# Interface replacements in a minibinder against a DUF2059 domain-containing protein

Target, a DUF2059 domain-containing protein from a Myxococcales bacterium (possibly one domain of it): MGALSDKLLGDSRTKVEADCVRVIEDEVASKRGATGLAVKAAFKMITAFKRDIVPDAVHHLLPDFVTQLEPIYAEFTAAGSGDIASYCTRNGDRIAEALLGITDQRAESSKHGTLVKAYKKLRPQGKKHVEAAMPRIGAMLAANGC

Starting minibinder, 65 residues: SERERELRAGRKYLAEVRALARRARERGDPHAEEYEESVPMLGFLLLDISGQEKAVREFEEILRE

This is the structural model for those sequences.
Amino acid sequence: MGALSDKLLGDSRTKVEADCVRVIEDEVASKRGATGLAVKAAFKMITAFKRDIVPDAVHHLLPDFVTQLEPIYAEFTAAGSGDIASYCTRNGDRIAEALLGITDQRAESSKHGTLVKAYKKLRPQGKKHVEAAMPRIGAMLAANGC
Amino acid sequence: SERERELRAGRKYLAEVRALARRARERGDPHAEEYEESVPMLGFLLLDISGQEKAVREFEEILRE
């Protein structure tokens, strides 16, 4: 268990999960134009289908995401300067790939061929959305002692 | 039953996304086909990630229709 896990998966875990849900909700709310309308509609419709789908997804994935981020966090702390939010923005491509590595693994082990095909199609845009969320992700980490 | 409610909700989700994609196509939105193909799969992925295996199977069934 590493330094990031101690901060995010310890006594603060319930708060961290709620903060992650808020990051997702705020990112969806901030999307604009025709693309934003579609993302908002999709989000609204799937949460009507399964009300707790976003909190449940956060709960299930958070430990794996934290594990993927531990080496990046160690580099940040070893550098000894700057703030985590700026670091996330400067390293957004790398962080997004690390997080998508978890969803890549789930797709690779999935028995649902339709799901695997969909994931491959969604991944490029999913990565762009994760990169766009870096300011909020960084702020969330800073708010939780990182 | 719970299964019947979930199938109905899933079909409604898919129908609404397809209607959105159709309207986007009529507006000349370059992402219209992406909405039609990719957005239903977002629901599928979230169900799988959430551990909702029964719902994943039900939604896969709807997609084969």
């Amino acid at each position: 268990m590493g330094a990031l896990s101690d901060k995010l998966l310890g006594d603060s875990r319930t708060k961290v999960e709620a903060d992650c849900v808020r990051v997702i909700e705020d990112e969806v709310a901030s999307k604009r134009g025709a693309t934003g309308l579609a993302v908002k509609a999709a989000f609204k419709m799937i949460t009507a289908f399964k009300r707790d789908i976003v909190p449940d997804a956060v709960h299930h994935l958070l430990p794996d995401f934290v594990t993927q981020l531990e080496p990046i966090y160690a580099e940040f702390t070893a550098a000894g300067s700057g703030d985590i939010a700026s670091y996330c923005t400067r390293n957004g491509d790398r962080i997004a790939e690390a997080l998508l590595g978890i969803t890549d693994q789930r797709a690779e082990s999935s028995k649902h061929g339709t799901l695997v095909k969909a994931y491959k199609k969604l991944r490029p845009q999913g990565k762009k959305h994760v990169e766009a969320a870096m300011p909020r992700i960084g702020a969330m980490l800073a708010a939780n002692g990182c | 039953s719970e299964r019947e409610r979930e199938l109905r909700a899933g079909r409604k989700y898919l129908a609404e996304v397809r209607a959105l994609a159709r309207r986007a196509r009529e507006r000349g939105d370059p992402h219209a086909e992406e909405y039609e193909e990719s957005v239903p799969m977002l629901g599928f992925l979230l169900l799988d990630i959430s551990g909702q295996e029964k719902a994943v199977r039900e939604f896969e069934e709807i997609l084969r229709e």

The site comprised a largely nonpolar helical surface of the target, including Ala38, Met45, Phe49, Ile53, Leu115 and Leu122, and loops bearing Lys50, Arg51, Ser110 and His112. Binder helix 1 lay along target Met45 and Phe49, helix 2 spanned the site, and helix 3 reached target Phe49 and His112.

All structures and binding outcomes here were computed predictions, and none was measured. Each mutant was made from and compared with the current lead, the best design up to that point.

## E37L+P40E+A55D

In binder helix 2, Glu37 formed a salt bridge with target Lys121 and Pro40 had no steady contact. Ala55, in helix 3, grazed target Lys50. Under these replacements, the predicted interface became weaker. No reliable pose emerged, so contacts could not explain the result.

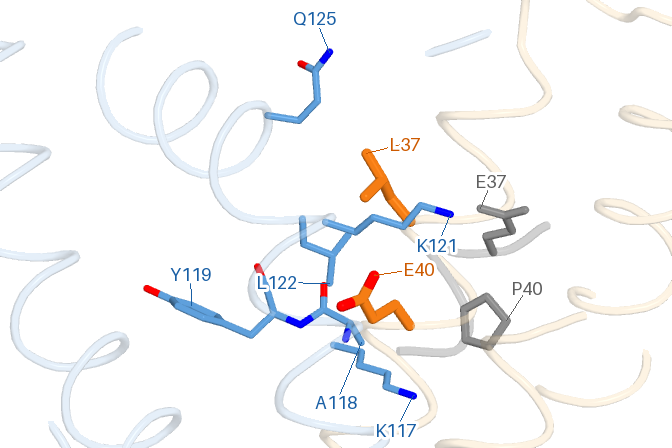
E37L+P40E overlaid on the earlier pose, with old side chains gray, new ones orange, and target residues, including Ala118 and Lys121, blue. These views use one predicted model apiece and draw its polar contacts as dashes; the text goes by what most predictions agree on, which may be fewer bonds.

## E16Q+L20K+E37R+L47V

Binder Glu16, Leu20 and Glu37 touched target Met45, Ala38 and Lys121, respectively, while Leu47 lay against target Phe49, Lys50 and Ile53. Of the current lead and this mutant, the better predicted binder was the lead. The mutant's placement was uncertain, but shortening Leu47 or putting arginine near target Lys121 may have hurt.

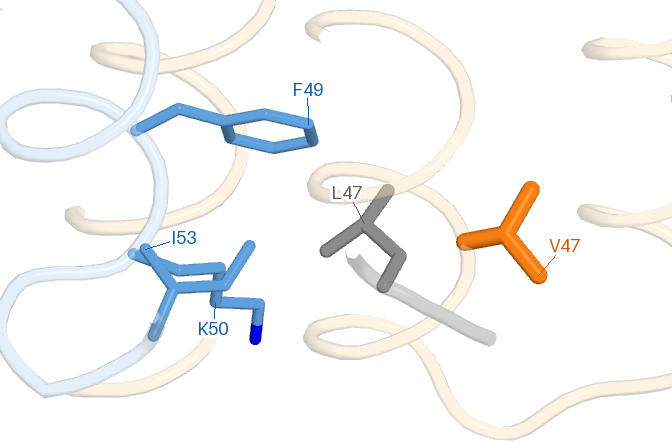
L47V overlaid on the earlier pose, beside target Phe49, Lys50 and Ile53.

## E16W+Q52W+E53D+R57T

Binder Glu16 touched target Met45, and Glu53 paired with target Lys111 and hydrogen-bonded to His112. Binder Gln52 skimmed target Lys50 and Asp56, as Arg57 did target His112. The computed binding call was a loss, without a dependable pose. The shorter Asp53 may have fallen short of glutamate's partners.

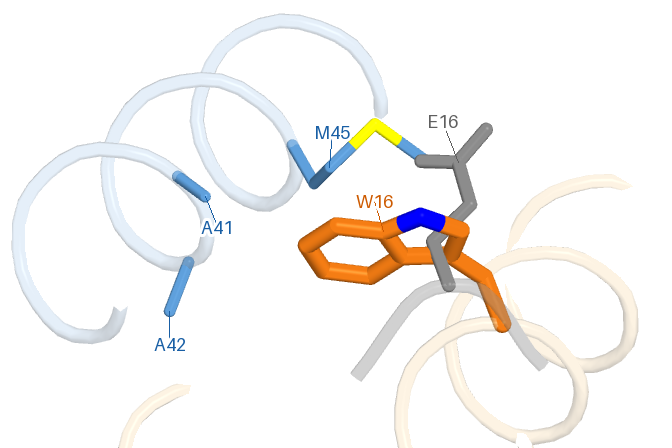
E16W with target Ala41, Ala42 and Met45.

## Y13A+E34L+Y35F

Binder Tyr13, in helix 1, rested on target Met45 and Ile46. In helix 2, Glu34 brushed target Gln125 and Tyr35 covered target Ala38. The prediction was a better binder, which became the current lead.

Ala13 still touched target Met45, now joined by binder Leu14. Phe35 spanned target Leu37 and Ala38, while Leu34 had no steady partner. Binder Arg3 gained a hydrogen bond to the target Phe49 backbone, and Glu16 a salt bridge to target Lys44. Less bulk at position 13 may have let helix 1 settle differently, and phenylalanine plausibly suited its nonpolar patch.

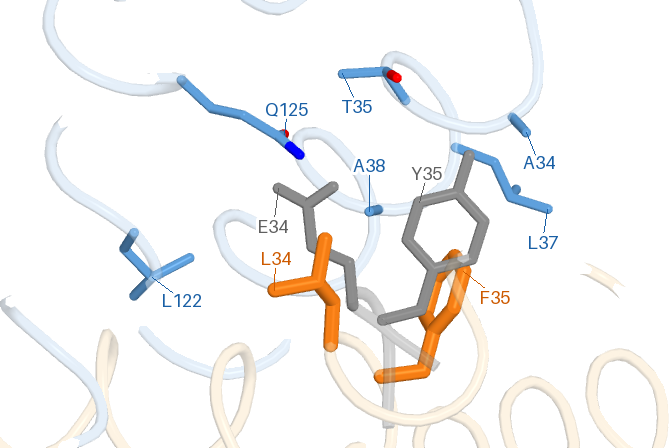
Y35F+E34L with target Leu37, Ala38 and Gln125.

## E6K+E16Y+F44Y

Binder Glu6 lay at the edge of target Ala48, Phe49 and Arg51, Glu16 paired with target Lys44, and Phe44 contacted target His112 and Leu115. With these replacements, the modelled interface became weaker.

Lys6 reached target Phe49, but Tyr16 only grazed target Lys44, Tyr44 kept only target Leu115, and binder Arg3 lost its hydrogen bond. The missing polar interactions probably contributed.

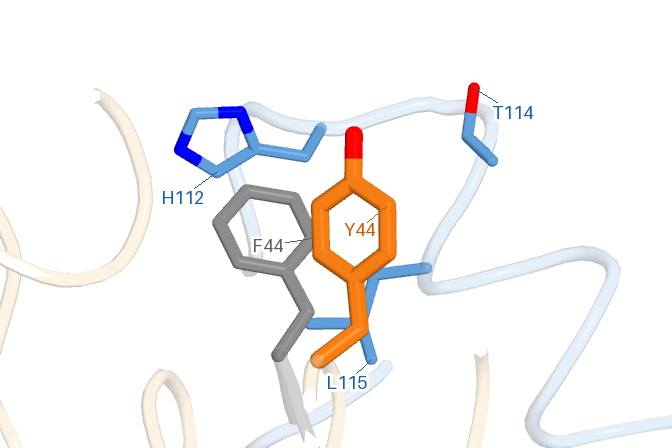
F44Y with target His112, Thr114 and Leu115.

## L20Y+F44Y+L47R

Binder Leu20 had no steady contact, Phe44 lay on target His112 and Leu115, and Leu47 on target Ile53. Of the two designs, the better predicted binder was by far the current lead. The mutant had no trustworthy pose, though a charged arginine beside target Ile53 was a plausible liability.

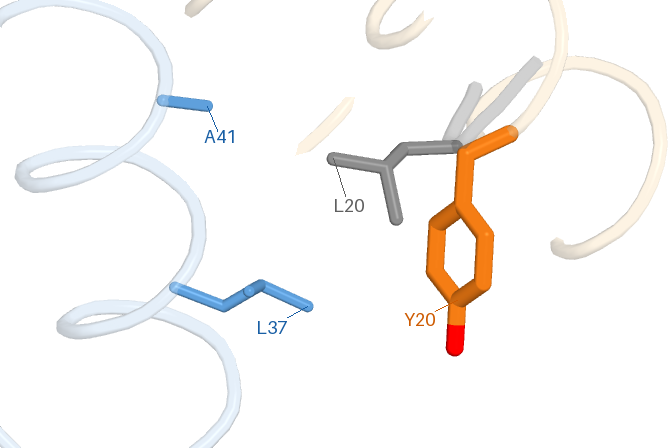
L20Y overlaid on the earlier pose, near target Leu37 and Ala41.

## E6Q+Q52E+F59M

Binder Glu6 lightly touched target Ala48, Phe49 and Arg51, the loop residue Gln52 met target Lys50, and Phe59 covered target Met45 and Phe49. The predicted binding call was a large loss. The pose was unresolved, but removing an aromatic ring from that nonpolar patch may have mattered.

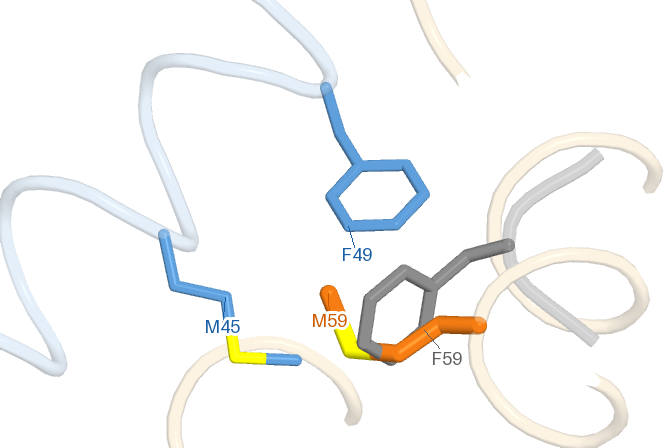
F59M with target Met45 and Phe49.

## G10I+E60Q

Binder Gly10, in helix 1, skimmed target Ala48 and Phe49, and Glu60, in helix 3, hydrogen-bonded to target His112. The prediction was a much worse binder, with no secure placement. Isoleucine may have crowded a close approach, or neutral glutamine may have held the histidine less well.

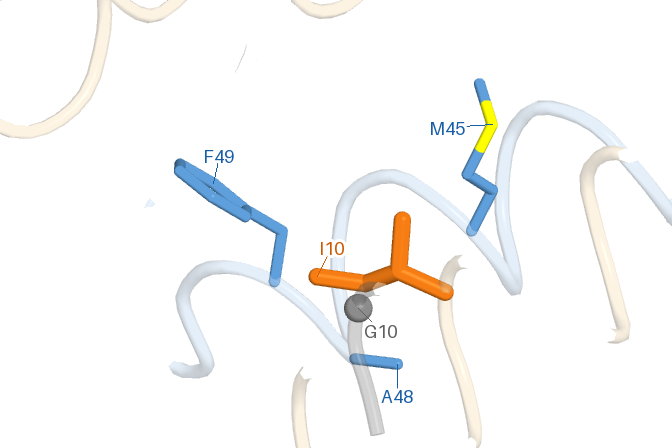
G10I with target Met45, Ala48 and Phe49.

## L34F+A55D

Neither binder Leu34, in helix 2, nor Ala55, in helix 3, touched the target consistently. Under L34F+A55D, the predicted interface became much stronger, and the mutant became the current lead.

Phe34 contacted target Ala38, Val39, Leu122 and Gln125, Asp55 lay against target Lys50, and binder His31 gained a hydrogen bond to target Thr35. The ring may have helped by bridging two target helices, and the aspartate by complementing lysine's charge, but their effects were not separated.

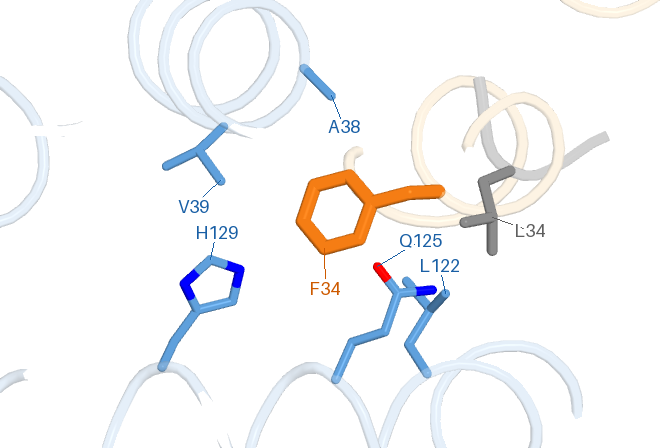
L34F with target Ala38, Val39, Leu122 and Gln125.

## E6K+L7V+F44L

Binder Glu6 now formed a salt bridge with target Arg51, Leu7 touched target Phe49, and Phe44 covered target His112, Thr114 and Leu115. Between lead and mutant, the better modelled binder was the lead, by a wide margin.

Lys6 met target Phe49 in place of the salt bridge, Val7 lost steady contact, and Leu44 retained only target Leu115. Charge reversal and the smaller side chains probably each cost something.

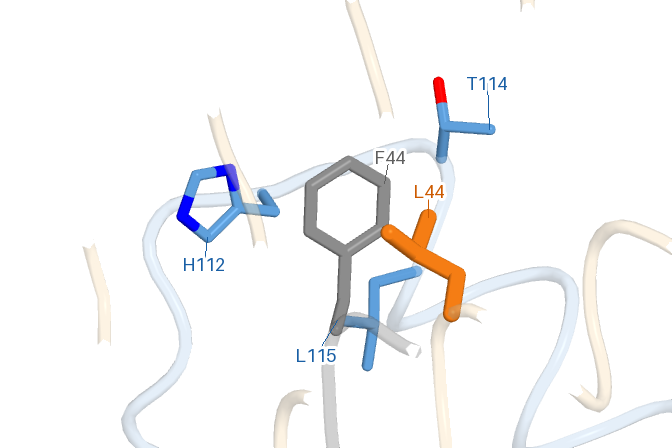
F44L with target His112, Thr114 and Leu115.

## P40E+L45D

In binder helix 2, Pro40 touched target Thr114, and Leu45 sat against target Thr103 and Leu115. The computed binding call was a large loss. No reliable pose was obtained, but stripping water from a carboxylate in leucine's nonpolar seat would likely be costly.

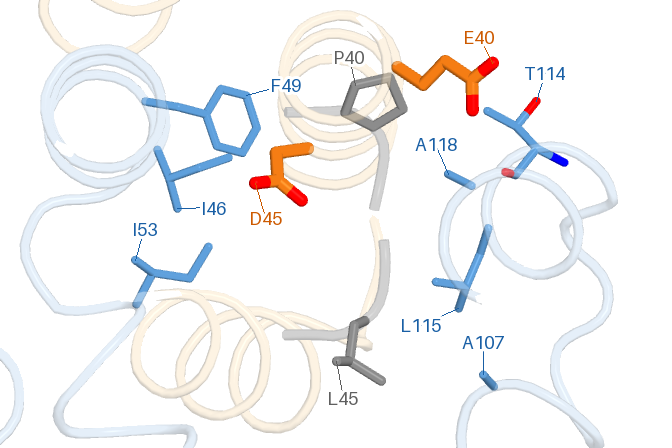
L45D+P40E overlaid on the earlier pose, with target Ala107, Thr114 and Leu115.

## E6A+V17P+D55N+E58P

Binder Glu6 paired with target Arg51, while Val17, Asp55 and Glu58 touched target Ala41, Lys50 and Phe49, respectively. The prediction was a far worse binder of uncertain pose. Proline lacks the backbone hydrogen that helices use for bonding, so helices 1 and 3 may both have been disrupted.

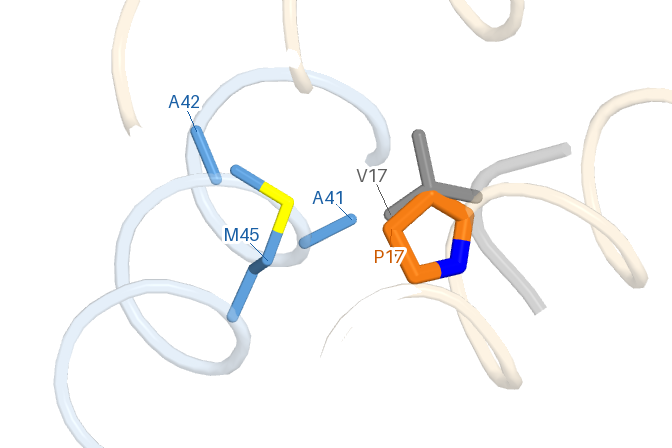
V17P with target Ala41, Ala42 and Met45.

## L45T+I49M+F59W

Binder Leu45 contacted target Thr103 and Leu115, Ile49 met target Leu61 and Arg106, and Phe59 covered target Met45, Ile46 and Phe49. With these replacements, the computed interface became much weaker.

Thr45 touched target Leu115 and Tyr119. Met49 left target Leu61 and lay against Thr103, Arg106, Ala107 and Tyr119, with a backbone hydrogen bond to Arg106. Trp59 lost target Ile46, and binder His31 lost packing against target Ala34 and Thr35. Polarity at position 45 or poorer shape matching may have outweighed the new contacts.

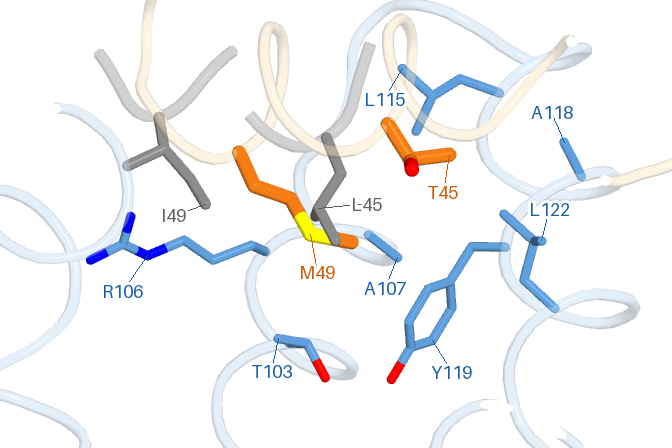
I49M+L45T with target Thr103, Arg106, Leu115 and Tyr119.

## F44A+D48N+F59I

Binder Phe44 covered target His112, Thr114 and Leu115, Asp48 hydrogen-bonded to target Ser110 and His112, and Phe59 rested on target Met45, Ile46 and Phe49. Of the two designs, the current lead was much the better predicted binder. The mutant could not be placed reliably, perhaps because two aromatic anchors were removed together.

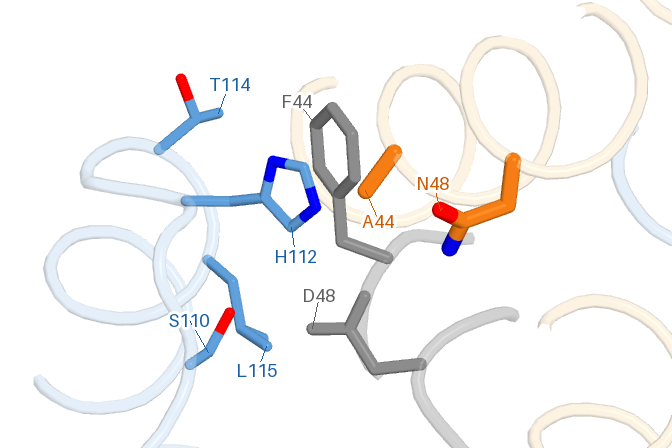
F44A+D48N overlaid on the earlier pose, with target Ser110, His112, Thr114 and Leu115.

## E6D+F34Y+F35L+L47W

Binder Glu6 paired with target Arg51, and Phe34 bridged the target helices bearing Ala38 and Leu122. Phe35 lay on target Leu37 and Ala38, and Leu47 on target Phe49 and Ile53. The modelled binding call was a large loss.

The binder shifted, and Trp47 met target Arg106, Ser110 and His112 instead. Tyr34 hydrogen-bonded to target His129, but Leu35 only brushed target Ala34 and Ala38. Tryptophan may have been too large for leucine's place.

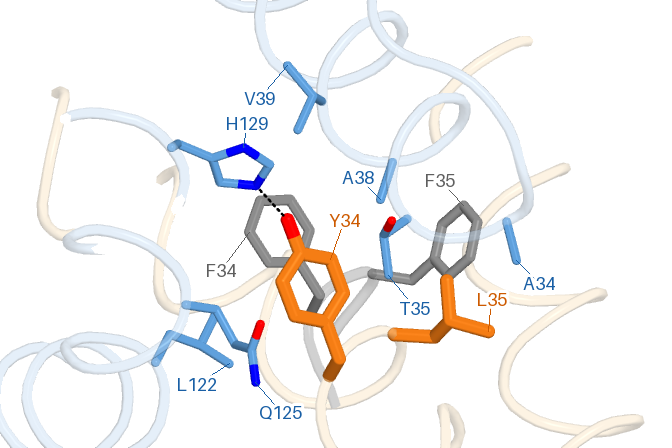
F34Y+F35L with target Ala38, Leu122, Gln125 and His129.

## F34L+E37L+P40E+L46A

All four positions lay in binder helix 2. Phe34 touched target Ala38, Val39, Leu122 and Gln125, and Glu37 met target Ala118 and Leu122 while forming a salt bridge with Lys121. Pro40 contacted target Thr114, and Leu46 target Ile53 and Ala57. The prediction was a better binder, carried forward as the current lead.

Binder Leu37 kept glutamate's neighbors without the salt bridge, and Leu34 touched target Thr35 and Gln125. Glu40 retained target Thr114, and Ala46 target Ile53. Nonpolar packing at position 37 and removal of a helical proline may have helped. E37L+P40E had been part of a predicted loss in the starting design, however, so any benefit apparently depended on the surrounding sequence.

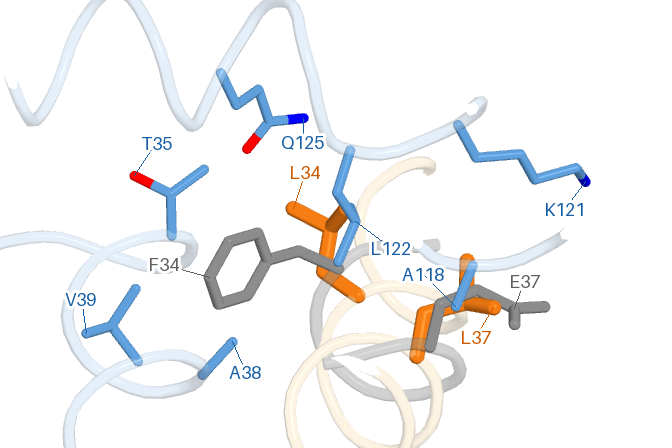
F34L+E37L with target Thr35, Ala118, Lys121, Leu122 and Gln125.

## F35M+S38I

Binder Phe35 rested on target Leu37 and Ala38, while Ser38 grazed target Ala38, Ala42 and Leu122. Under F35M+S38I, the predicted interface became weaker.

Met35 kept the same partners and Ile38 pressed against target Ala38, Val39, Ala42 and Leu122, but binder His31 lost target Thr35. The contacts gave no clear explanation, although branched isoleucine may have crowded the helices.

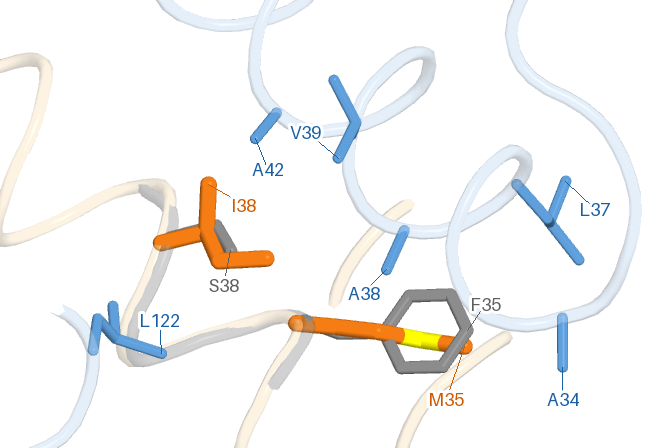
F35M+S38I with target Leu37, Ala38, Ala42 and Leu122.

## F35L+L37E+L45F+E61K

Binder Phe35 touched target Leu37 and Ala38, and binder Leu37 met target Ala118, Lys121 and Leu122. Leu45 contacted target Thr103 and Leu115, and Glu61 had no steady partner. Of lead and mutant, the better computed binder was by far the lead.

Glu37 restored the salt bridge with target Lys121 but lost Ala118, and Leu35 kept only target Ala38. Phe45 additionally reached target Arg106, Ala107 and Tyr119, while binder His31, Glu40 and Glu60 lost contacts. The larger ring may have wedged other parts of the interface apart.

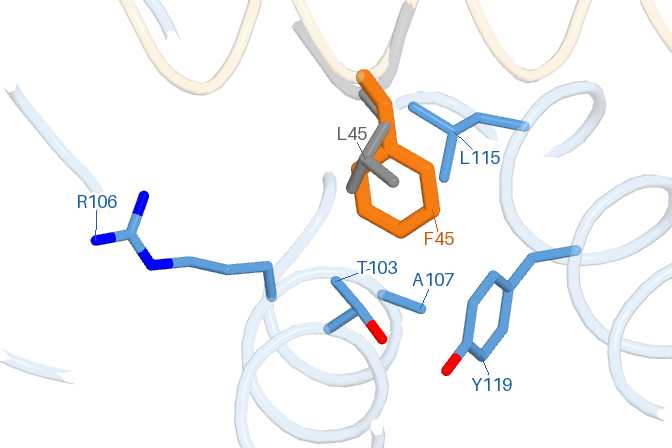
L45F with target Thr103, Arg106, Ala107, Leu115 and Tyr119.

## A13L+E60Q

Binder Ala13 sat against target Met45, and Glu60 hydrogen-bonded to target His112. The predicted binding call was a large loss.

The pose moved, with Leu13 meeting target Ala41 and Lys44, Gln60 making no steady contact, and binder Glu16 losing its salt bridge. Bulk at position 13 may have displaced helix 1, although E60Q, present in both this and an earlier large predicted loss, could also have been responsible.

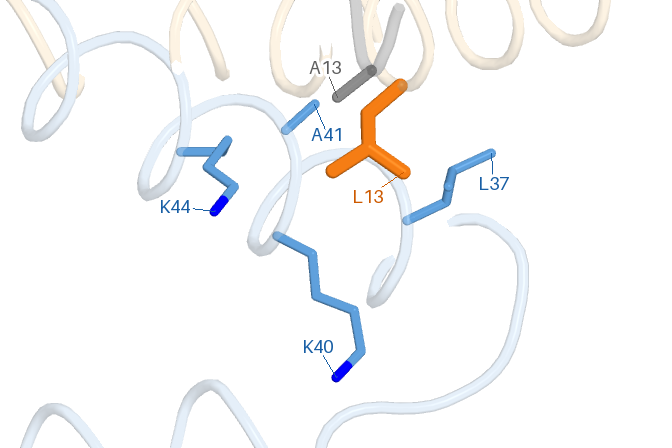
A13L with the previous binder overlaid on the new pose, beside target Leu37, Lys40, Ala41 and Lys44.

## Final design and the target's preferences

The best design was the F34L+E37L+P40E+L46A mutant: SERERELRAGRKALAEVRALARRARERGDPHAELFELSVEMLGFLALDISGQEKDVREFEEILRE

It differed from the start by Y13A+E34L+Y35F+E37L+P40E+L46A+A55D and was predicted to bind far better, with a confidently modelled interface.

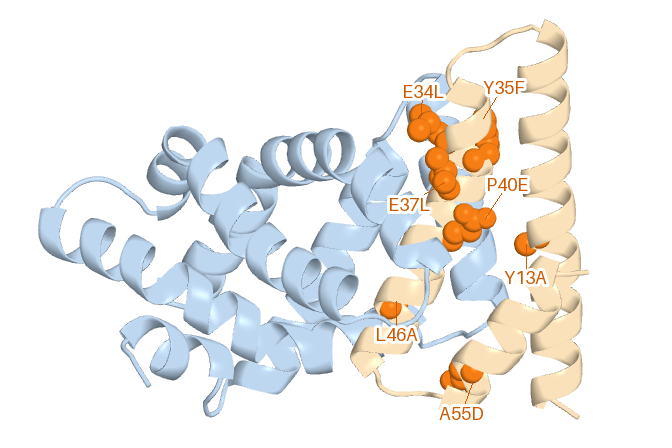
The final complex, with the target pale blue, the binder pale orange, and side chains differing from the start as orange spheres.

No replacement was tested alone, so preferences at single positions remained inferences. The predictions favored a nonpolar face on binder helix 2. Phe35 lay on target Leu37 and Ala38, Phe44 on target His112, Thr114 and Leu115, Leu45 on target Thr103 and Leu115, Leu47 on target Phe49 and Ile53, and Ile49 on target Ala57, Leu61 and Arg106. Binder position 34 accepted leucine or phenylalanine, and leucine at position 37 was favored only in context. On the flanking helices, the predictions favored a small Ala13 against target Met45, with binder Leu7, Leu14 and Phe59 covering the target's Met45 and Phe49 patch.

Around this core, the favored design placed acidic side chains. Binder Glu2, Glu16 and Glu33 formed salt bridges with target Arg51, Lys44 and Lys121, respectively, Asp55 lay beside target Lys50, and Asp48 and Glu60 hydrogen-bonded to target Ser110 and His112.

The predictions disfavored mutants with added bulk at binder positions 10, 13 or 38, new helical prolines, charged or aromatic residues at 45 or 47, or replacements of Glu16, Phe44, Phe59 or Glu60. They generally favored side chains that preserved the fit of the whole interface over larger ones that added local contacts.